Designing an antibody Fv against a Streptomyces helix-turn-helix domain-containing protein

Target, a helix-turn-helix domain-containing protein from Streptomyces (residues carry no prefix): MSREDENSENEERTVEQLIAEAEALRKRPSAPAEDLPTPEERKRVRKAYGLTQDGLAKLLKVHRITVSAWERGQYDPTGKSRDDYLVLFAHMKKEIGEEGAEA

Starting Fv (heavy chain H: and light chain L:, each numbered sequentially): VH: QVQLVQSGAEVKKPGASVKVSCKVSGYPFNGLYIHWVRQAPGKGLEWMGGFIPVLNIPIYAQKFQGRVTMTEDTSTDTAYMELSSLRSEDTAVYYCATEDVKPTDDGREDPWGRGTLVTVSS VL: QSALTQPPSASGSPGQSVTISCTGTSSDVEDYNYVSWYQQHPGKAPKLMIYEDSKRASGVPDRFSGSKSGNTASLTVSGLQAEDEADYYCSSSDENTDETVFGTGTKVTVL

A model of the two together, with the target as the first chain:
Amino acid sequence: MSREDENSENEERTVEQLIAEAEALRKRPSAPAEDLPTPEERKRVRKAYGLTQDGLAKLLKVHRITVSAWERGQYDPTGKSRDDYLVLFAHMKKEIGEEGAEA
Amino acid sequence: QVQLVQSGAEVKKPGASVKVSCKVSGYPFNGLYIHWVRQAPGKGLEWMGGFIPVLNIPIYAQKFQGRVTMTEDTSTDTAYMELSSLRSEDTAVYYCATEDVKPTDDGREDPWGRGTLVTVSS
Amino acid sequence: QSALTQPPSASGSPGQSVTISCTGTSSDVEDYNYVSWYQQHPGKAPKLMIYEDSKRASGVPDRFSGSKSGNTASLTVSGLQAEDEADYYCSSSDENTDETVFGTGTKVTVL
């Protein structure tokens, strides 16, 4: 499946989607902020990758202002947003030639 | 219908404070991004700050940092904006607004309050 | 701090088209976050017309269209009608300050 350009988060939830959400919650890591990049790194890597705050917010299904808060260091991503963010951050870092040990 | 009902017009003296309220009805309050925009007479729109959805943490425009306080009361579905140390150039219509509201129809709607005129006269 | 520059006025006859530009002053518009367009009639609050550069808001007729190319976002109003006479503002977010910014505004007159 492509990048889910027809992702239906704002459509009626199917049984399959409900089960997937339950599985995500069951496996959610509880590790502290050890794996999170610093606020400065969050902004630098995103900008170097070429993704706007709106673009990142759309992918993570949060408001742009939330991404701004993460990049200002006012708040850290938590829960599912943290997990998804770390996957995206690792991808962005790889694409700009800075493969790290952590996602 | 989504409605943002703002408090009434105010007349203030320089150095005073004003607190404008914005009650949301017709749409769930939790998780809304509510922000404040002002418009001086005959001038354009100026963003003052907003309230991070779900987290209930305000972010202020640099120009107003130190003079503005934004709060929310989820028990009454009401947002507040307080501006202190008023000057004559603070005379403006103050709007509360939301973003990314999806009523029963397809598409996005960004409802705005009707505005609150604050006049600062010496 | 940053402003989005718009022409102060634009006009057209009924049935014609008007295009309003919105140009960033401190950074490339392609580096901007999404551009929105608002319509404001006298004495009224702004109403969202276009979001995410080119998507029409709820209830907005298809004669309103948005686009972005290079350092400029554009709003086109085709098939001009009398009720289109209003002020129009673009809006985006400044990546340097993380603040929402509005354009300088364009008064559209229907001749």
């Amino acid at each position: 499946m492509s990048r889910e350009d027809e992702n239906s988060e704002n459509e009626e939830r199917t049984v399959e989607q409900l089960i997937a959400e339950a599985e995500a919650l069951r496996k959610r890591p509880s590790a502290p902020a050890e794996d999170l990049p610093t606020p400065e790194e969050r902004k630098r890597v995103r900008k170097a990758y070429g993704l706007t705050q709106d673009g990142l917010a759309k992918l993570l299904k949060v408001h742009r202002i939330t991404v701004s808060a993460w990049e200002r260091g006012q708040y850290d991503p938590t829960g599912k947003s943290r997990d998804d963010y770390l996957v995206l951050f690792a991808h962005m870092k790889k694409e700009i030639g800075e493969e790290g040990a952590e996602a | 219908q989504v409605q943002l009902v703002q408090s009434g017009a105010e007349v203030k003296k320089p150095g005073a404070s004003v607190k404008v309220s914005c009650k949301v009805s017709g749409y769930p309050f939790n998780g809304l991004y509510i922000h404040w925009v002002r418009q001086a007479p005959g001038k354009g729109l100026e963003w003052m700050g907003g309230f991070i959805p779900v987290l209930n943490i305000p972010i202020y425009a640099q120009k107003f940092q130190g003079r503005v306080t934004m709060t929310e009361d989820t028990s009454t579905d009401t947002a507040y904006m307080e501006l202190s140390s008023l000057r004559s150039e603070d005379t403006a219509v103050y709007y509360c607004a939301t973003e990314d509201v999806k009523p029963t129809d397809d598409g996005r709607e960004d409802p705005w309050g009707r505005g609150t005129l604050v006049t600062v006269s010496s | 701090q940053s402003a989005l520059t718009q022409p102060p006025s634009a006009s057209g006859s009924p049935g014609q088209s008007v295009t309003i530009s919105c140009t960033g002053t401190s950074s490339d518009v392609e580096d901007y976050n999404y551009v929105s367009w608002y319509q404001q009639h006298p004495g009224k609050a702004p109403k969202l017309m276009i979001y995410e550069d080119s998507k029409r808001a709820s209830g907005v007729p298809d004669r309103f269209s948005g686009s972005k190319s290079g350092n400029t976002a554009s709003l086109t109003v085709s098939g001009l009608q009398a009720e289109d006479e209003a002020d129009y503002y673009c809006s985006s977010s400044d990546e340097n300050t993380d603040e929402t910014v509005f354009g300088t505004g364009t008064k559209v007159t229907v001749l």

All structures and binding changes here are computed predictions, not laboratory measurements.

1. Is L:Y32F+L:S93R predicted to improve, impair or maintain the binding of the starting design? Result: It likely impairs it, so the start remains the working design. Originally L:Y32 grazes target T52, while L:S93 hydrogen-bonds to R64 and rests against it. The variant cannot be placed reliably on the target. An arginine beside R64 could bring crowding and charge repulsion, but neither mutation is tested alone.

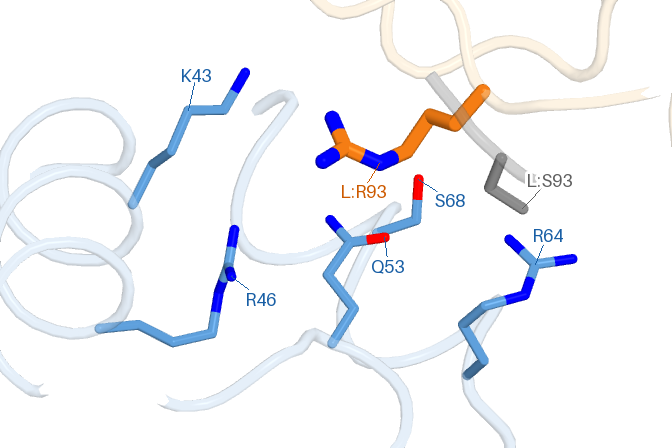
L:S93R near target Q53, R64 and S68, with the old side chain gray, the new one orange and target residues blue. Each close-up shows one of several predicted models, with close polar atoms joined by dashes; some don't hold up in repeat predictions, and the text doesn't count them.

2. What happens to predicted binding if we go with H:Y33W+L:N33F? Result: It gets weaker, and the variant is dropped. H:Y33 lies against target H63 and I65, and L:N33 hydrogen-bonds to the backbone of Q53 and D54. The variant has no trustworthy pose to inspect. Phenylalanine cannot form side-chain hydrogen bonds and tryptophan needs more room, so either could be responsible.

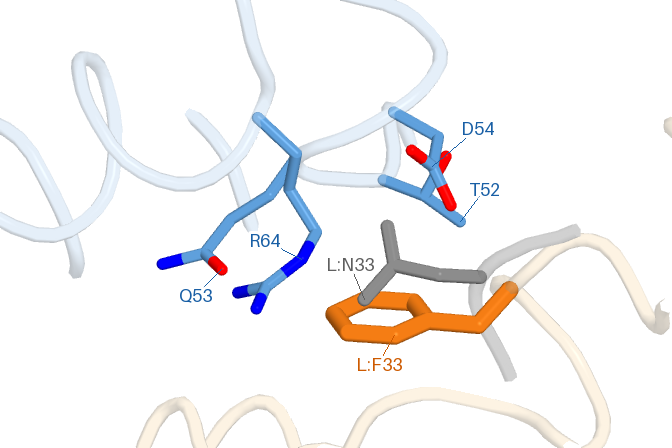
L:N33F laid onto the earlier pose, beside target T52, Q53, D54 and R64.

3. Gain, loss or no change in predicted binding from H:I52F+L:Y32L? Result: A large gain, and this becomes the working design. H:F52 covers target I65 as isoleucine did, and L:L32 still only brushes T52. The pose shifts: H:L55 and L:D98 meet I65 as H:Y33 leaves it, and L:D98 gains a salt bridge to R64, while L:E95 and L:D98 release K43. The broad ring may seat the binder better around hydrophobic I65, though the light-chain mutation may also contribute.

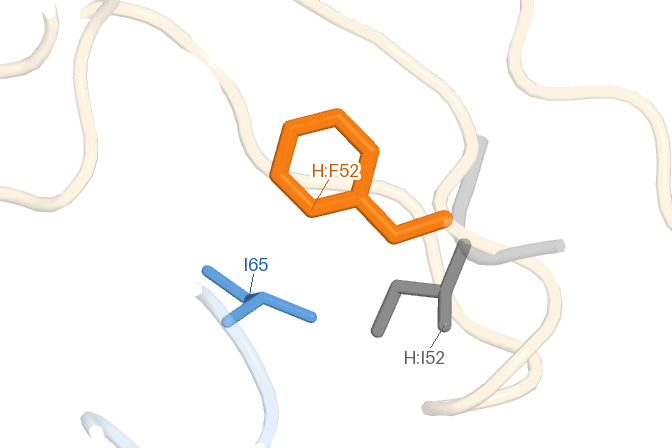
H:I52F beside target I65, with the old binder laid onto the new pose.

4. Is H:F52L+L:S93T expected to be affinity-enhancing or affinity-reducing? Result: Expected to be strongly reducing, so neither mutation is kept. H:L52 still touches target I65, and L:T93 preserves serine's hydrogen bond and packing with R64. However, the pose moves and H:L55 loses I65. Removing the ring or adding a methyl group beside R64 may disturb a close fit.

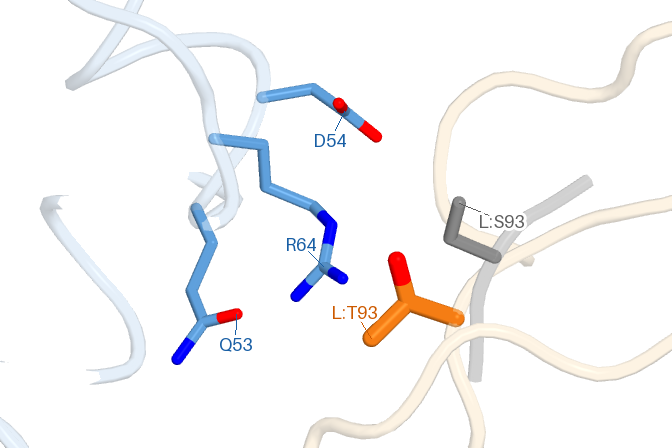
L:S93T with target Q53, D54 and R64.

5. Does H:D100P+H:K102Y give better predicted affinity than the working design has? Result: Yes, better predicted affinity, and both mutations are carried forward. Neither original residue contacts the target steadily. Afterwards H:P100 just reaches target H63, and H:Y102 has no stable partner. In the shifted pose H:V101 settles against H63, while H:L55 leaves I65. Stiffening CDR-H3 or removing its charges here may help indirectly.

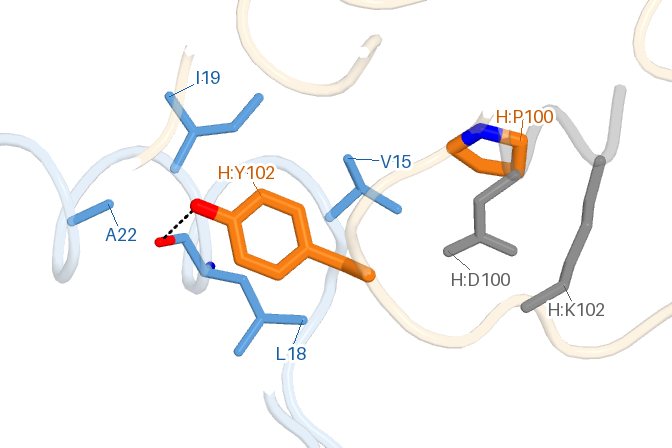
H:D100P+H:K102Y with target V15, L18, I19 and A22, the old binder laid onto the new pose.

6. Does H:N30W+L:E52Y weaken or strengthen the modelled grip on the target? Result: It weakens the modelled grip, and the working design stands. Neither H:N30 nor H:W30 holds a steady contact. L:Y52 leans on target K58 where glutamate formed a salt bridge. H:D105 picks up a bridge to K58 and H:P103 meets K58 and V62, but H:V101 loses H63. The original charge pair may be worth more than these replacements, although the tryptophan cannot be cleared.

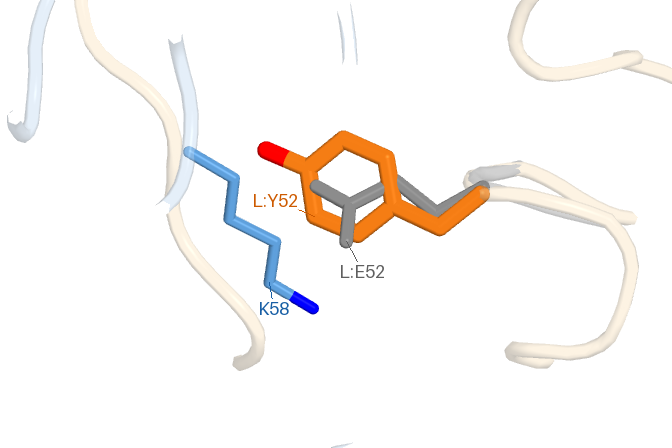
L:E52Y beside target K58, with the old binder laid onto the new pose.

7. Is H:D105M+L:E95Y predicted to improve, impair or maintain binding? Result: It likely impairs it greatly, and is discarded. L:Y95 stays against target Q53 but lacks glutamate's salt bridge to R46 and the backbone hydrogen bond to R72. H:M105 reaches E12 and R13, where aspartate had no steady contact. L:E30 now pairs with R46, yet H:Y33 and H:E99 lose their packing with H63, and L:N33 its bond to the Q53 backbone. New peripheral contacts seem a poor trade for central ones.

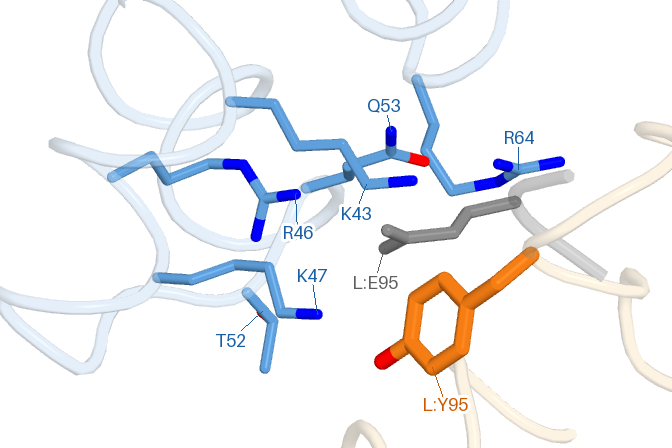
L:E95Y among target residues including K43, R46, Q53 and R64.

8. What happens to predicted binding if we go with H:P28A? Result: It is roughly unchanged, and proline stays. Neither side chain at this CDR-H1 position engages the target consistently. The pose shifts and H:V101 comes away from target H63, which suggests that this contact is dispensable.

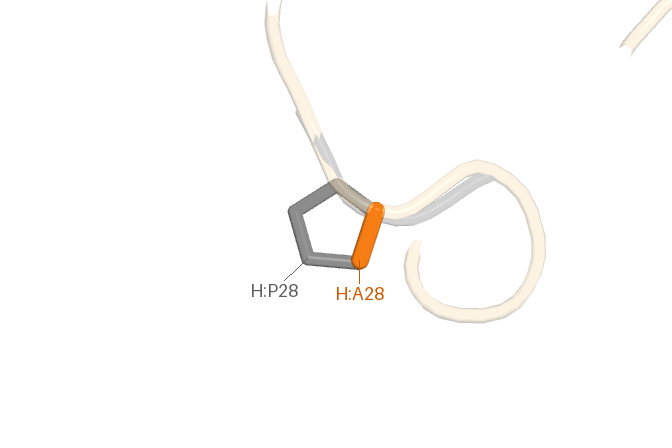
H:P28A with the old binder laid onto the new pose and no target residue near enough to draw.

9. Gain, loss or no change in predicted binding from H:F52L+L:S93T, now with the altered CDR-H3? Result: A large loss again, and the pair is rejected. H:F52 now spans target H63 and I65, whereas leucine reaches only I65. L:T93 retains the contacts with R64, but nearby L:E95 loses its backbone hydrogen bond to R72. Losing H63 is unlikely to be the whole explanation, since variant 4 suffers without that loss.

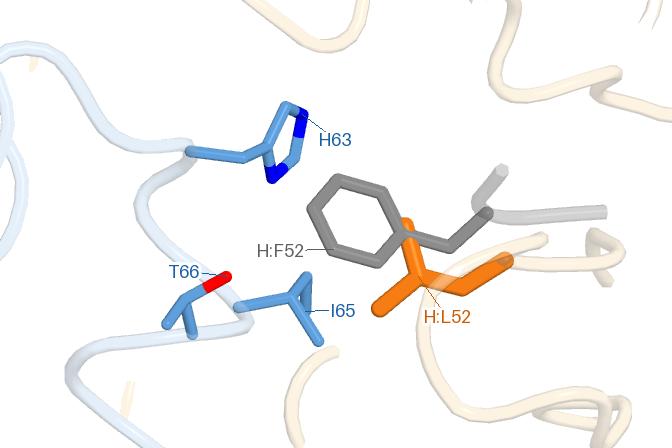
H:F52L with target H63, I65 and T66.

10. Is H:P28T expected to be affinity-enhancing or affinity-reducing? Result: Expected to be neither, so the working design is unchanged. The pose moves, but threonine, like proline, finds no lasting partner on the target. Together with the alanine variant, this suggests that the position tolerates small side chains, polar or not.

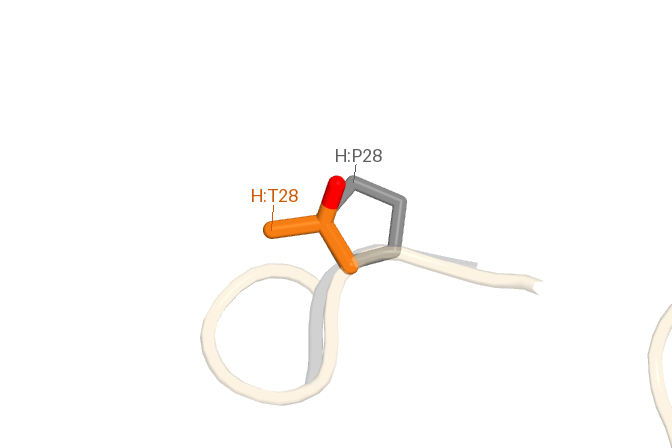
H:P28T with the old binder laid onto the new pose and no target residue within drawing range.

11. Does H:P58R give better predicted affinity than the working design has? Result: Yes, better predicted affinity, and the mutation is adopted. Neither proline nor arginine contacts the target steadily here. Elsewhere in CDR-H2, H:V54 gains target I19 and A22, and H:L55 gains A22. Meanwhile H:I59 loses its packing with I65, as do H:E99 and H:V101 with H63. The benefit belongs to this mutation but appears indirect: replacing proline may let the loop bring its hydrophobic residues against the helix carrying I19 and A22.

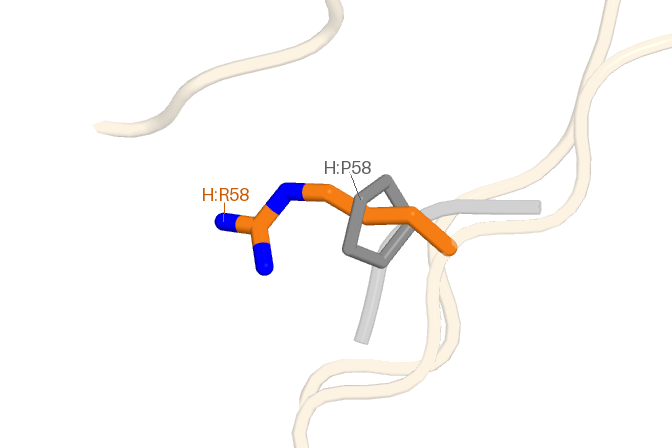
H:P58R, with no target residue close enough to show.

12. Does H:Y27D+H:I59P weaken or strengthen the modelled grip? Result: It weakens the modelled grip, and is set aside. The light touches of H:Y27 on target V15 and H:I59 on I65 disappear. H:E99 regains packing with H63, but H:N30 loses a hydrogen bond to E23, and H:V54 leaves I19 and A22. A proline constraining CDR-H2, or a charge near hydrophobic V15, could draw the binder off this helix.

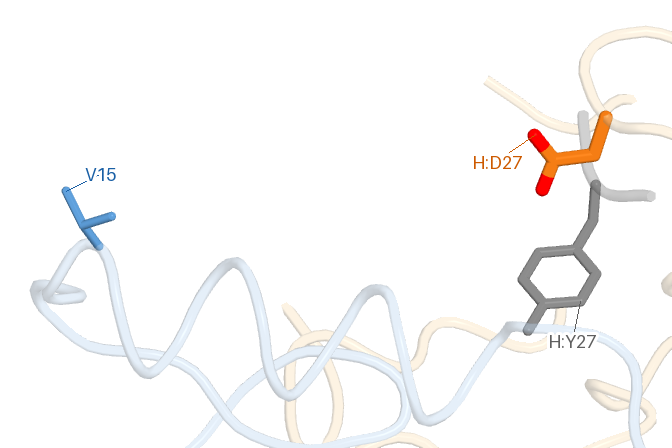
H:Y27D beside target V15.

13. Is H:G31A+H:F52L predicted to improve, impair or maintain binding? Result: It likely impairs it, and neither mutation is retained. Alanine's methyl group turns a glancing contact with target I19 into packing, and H:P28 gains V15, but H:V54 loses I19. H:L52 keeps I65 without H63, and the L:E95 backbone bond to R72 goes. This decline occurs without L:S93T, adding to the suspicion that H:F52L is itself costly.

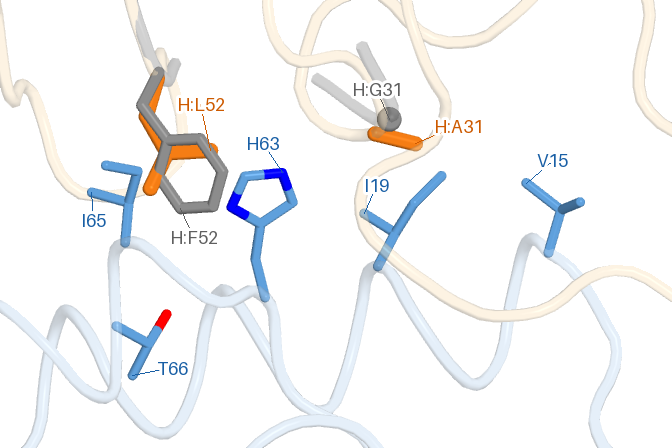
H:G31A+H:F52L with target V15, I19, H63, I65 and T66.

14. What happens to predicted binding if we go with L:D31Q? Result: Very little, and aspartate stays. L:D31 skims target T52, while the longer glutamine donates a hydrogen bond to the G50 backbone. Across the interface, H:L55 loses A22 and H:N56 loses R26. These changes may cancel, or a hydrogen bond at the rim may add little when water can replace it.

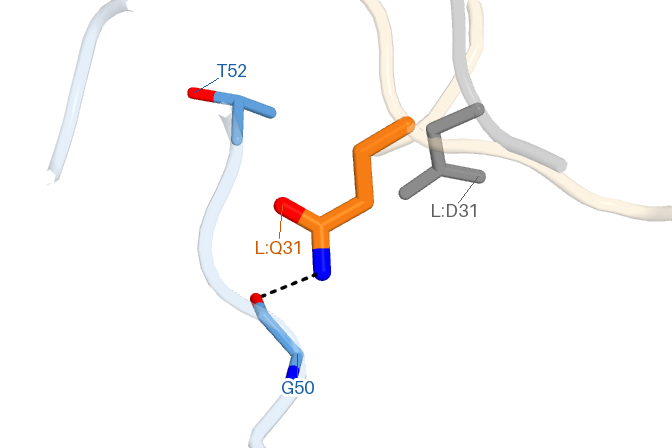
L:D31Q with target G50 and T52.

15. Gain, loss or no change in predicted binding from H:F52I+H:Y102K? Result: A loss, so the working design holds. By now H:Y102 lies against target L18 and I19 and hydrogen-bonds to the L18 backbone, whereas lysine merely brushes K61. H:I52 keeps I65 but not H63. The pose shifts, bringing H:I57 onto T66, A69 and Y75 while H:N30 leaves E23 and H:V54 leaves I19 and A22. Together these reversions appear to loosen the hold on that helix.

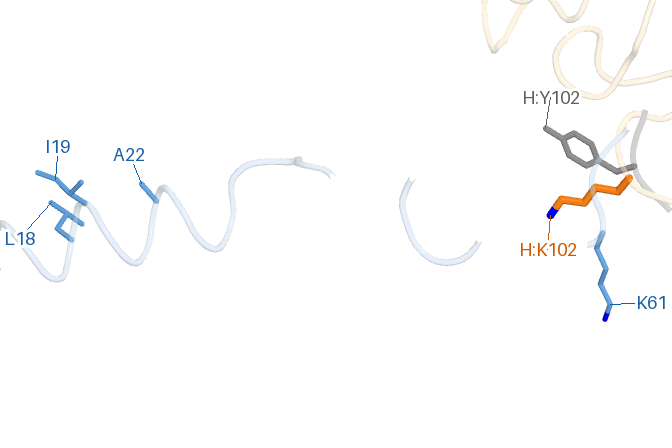
H:Y102K with target L18, I19, A22 and K61.

16. Is H:F52I+H:Y102F expected to be affinity-enhancing or affinity-reducing? Result: Expected to be strongly reducing, and the variant is dropped. H:F102 still covers target L18 and I19 but has no hydroxyl to bond with the L18 backbone. H:I52 retains both H63 and I65 this time. H:L55 loses its packing with Y75 and L:E95 its bond to R72, while H:V54, H:I57 and H:I59 gain contacts. The hydroxyl may matter, but the contacts do not explain why this pair fares worse than the lysine version.

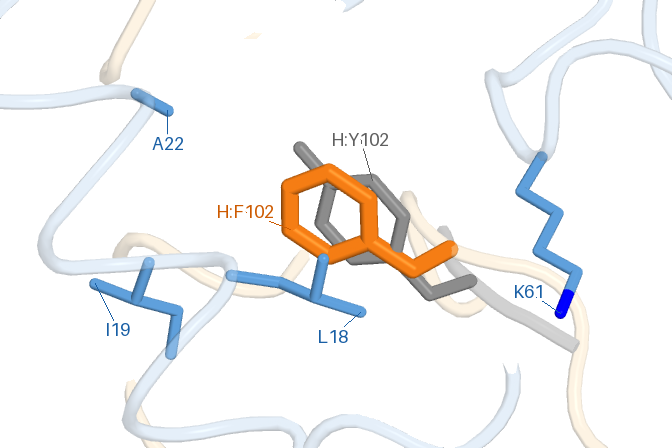
H:Y102F with target L18, I19, A22 and K61.

17. Does L:E30K+L:D31S give better predicted affinity than the working design has? Result: No, about equal predicted affinity, and it is not adopted. L:K30 gives up glutamate's faint contact with target K47, and L:S31 grazes T52 as aspartate did. Elsewhere H:L55 loses A22. The negative charges on this edge of CDR-L1 seem to contribute little.

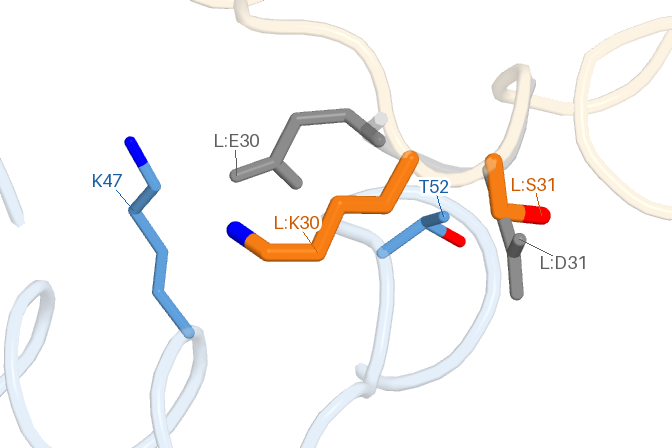
L:E30K+L:D31S with target K47 and T52.

The best design overall is variant 11, which carries H:I52F+H:P58R+H:D100P+H:K102Y+L:Y32L. It is predicted to bind far better than the start, and its interface is modelled with confidence.

Final sequence: VH: QVQLVQSGAEVKKPGASVKVSCKVSGYPFNGLYIHWVRQAPGKGLEWMGGFFPVLNIRIYAQKFQGRVTMTEDTSTDTAYMELSSLRSEDTAVYYCATEPVYPTDDGREDPWGRGTLVTVSS VL: QSALTQPPSASGSPGQSVTISCTGTSSDVEDLNYVSWYQQHPGKAPKLMIYEDSKRASGVPDRFSGSKSGNTASLTVSGLQAEDEADYYCSSSDENTDETVFGTGTKVTVL

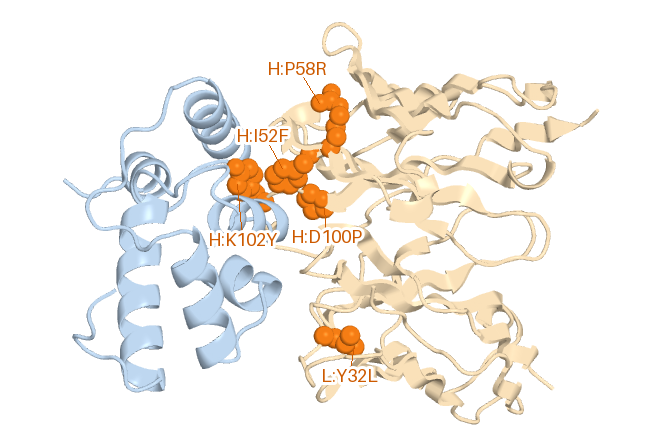
The whole final complex, with the target pale blue, the binder pale orange and the side chains that differ from the start as orange spheres.

On the heavy chain, the predictions favor aromatic side chains at H:Y33 and H:F52 over target H63 and I65, with H:E99 hydrogen-bonding to H63. They also favor hydrophobic cover for L18, I19 and A22 from H:V54, H:L55 and H:Y102, supported by hydrogen bonds from H:Y102 to the L18 backbone and from H:N30 to E23. Arginine is preferred to proline at H:58, probably through its effect on the loop.

On the light chain, they favor acidic residues facing the target's basic ones: L:E52 with K58, L:E95 with R46, and L:D98 with R64 and R72. Small polar side chains complete this patch, with L:N33 at the backbone of Q53 and D54, and L:S93 beside R64.

The predictions argue against aliphatic replacements for H:F52, removing the H:Y102 hydroxyl, enlarging H:Y33, L:N33 or L:S93, exchanging the salt-bridging glutamates for tyrosine, and H:Y27D+H:I59P. All these warnings come from paired mutations, so blame on any single one is an inference. The substitutions tried at H:P28, L:E30 and L:D31 are tolerated but bring no predicted gain.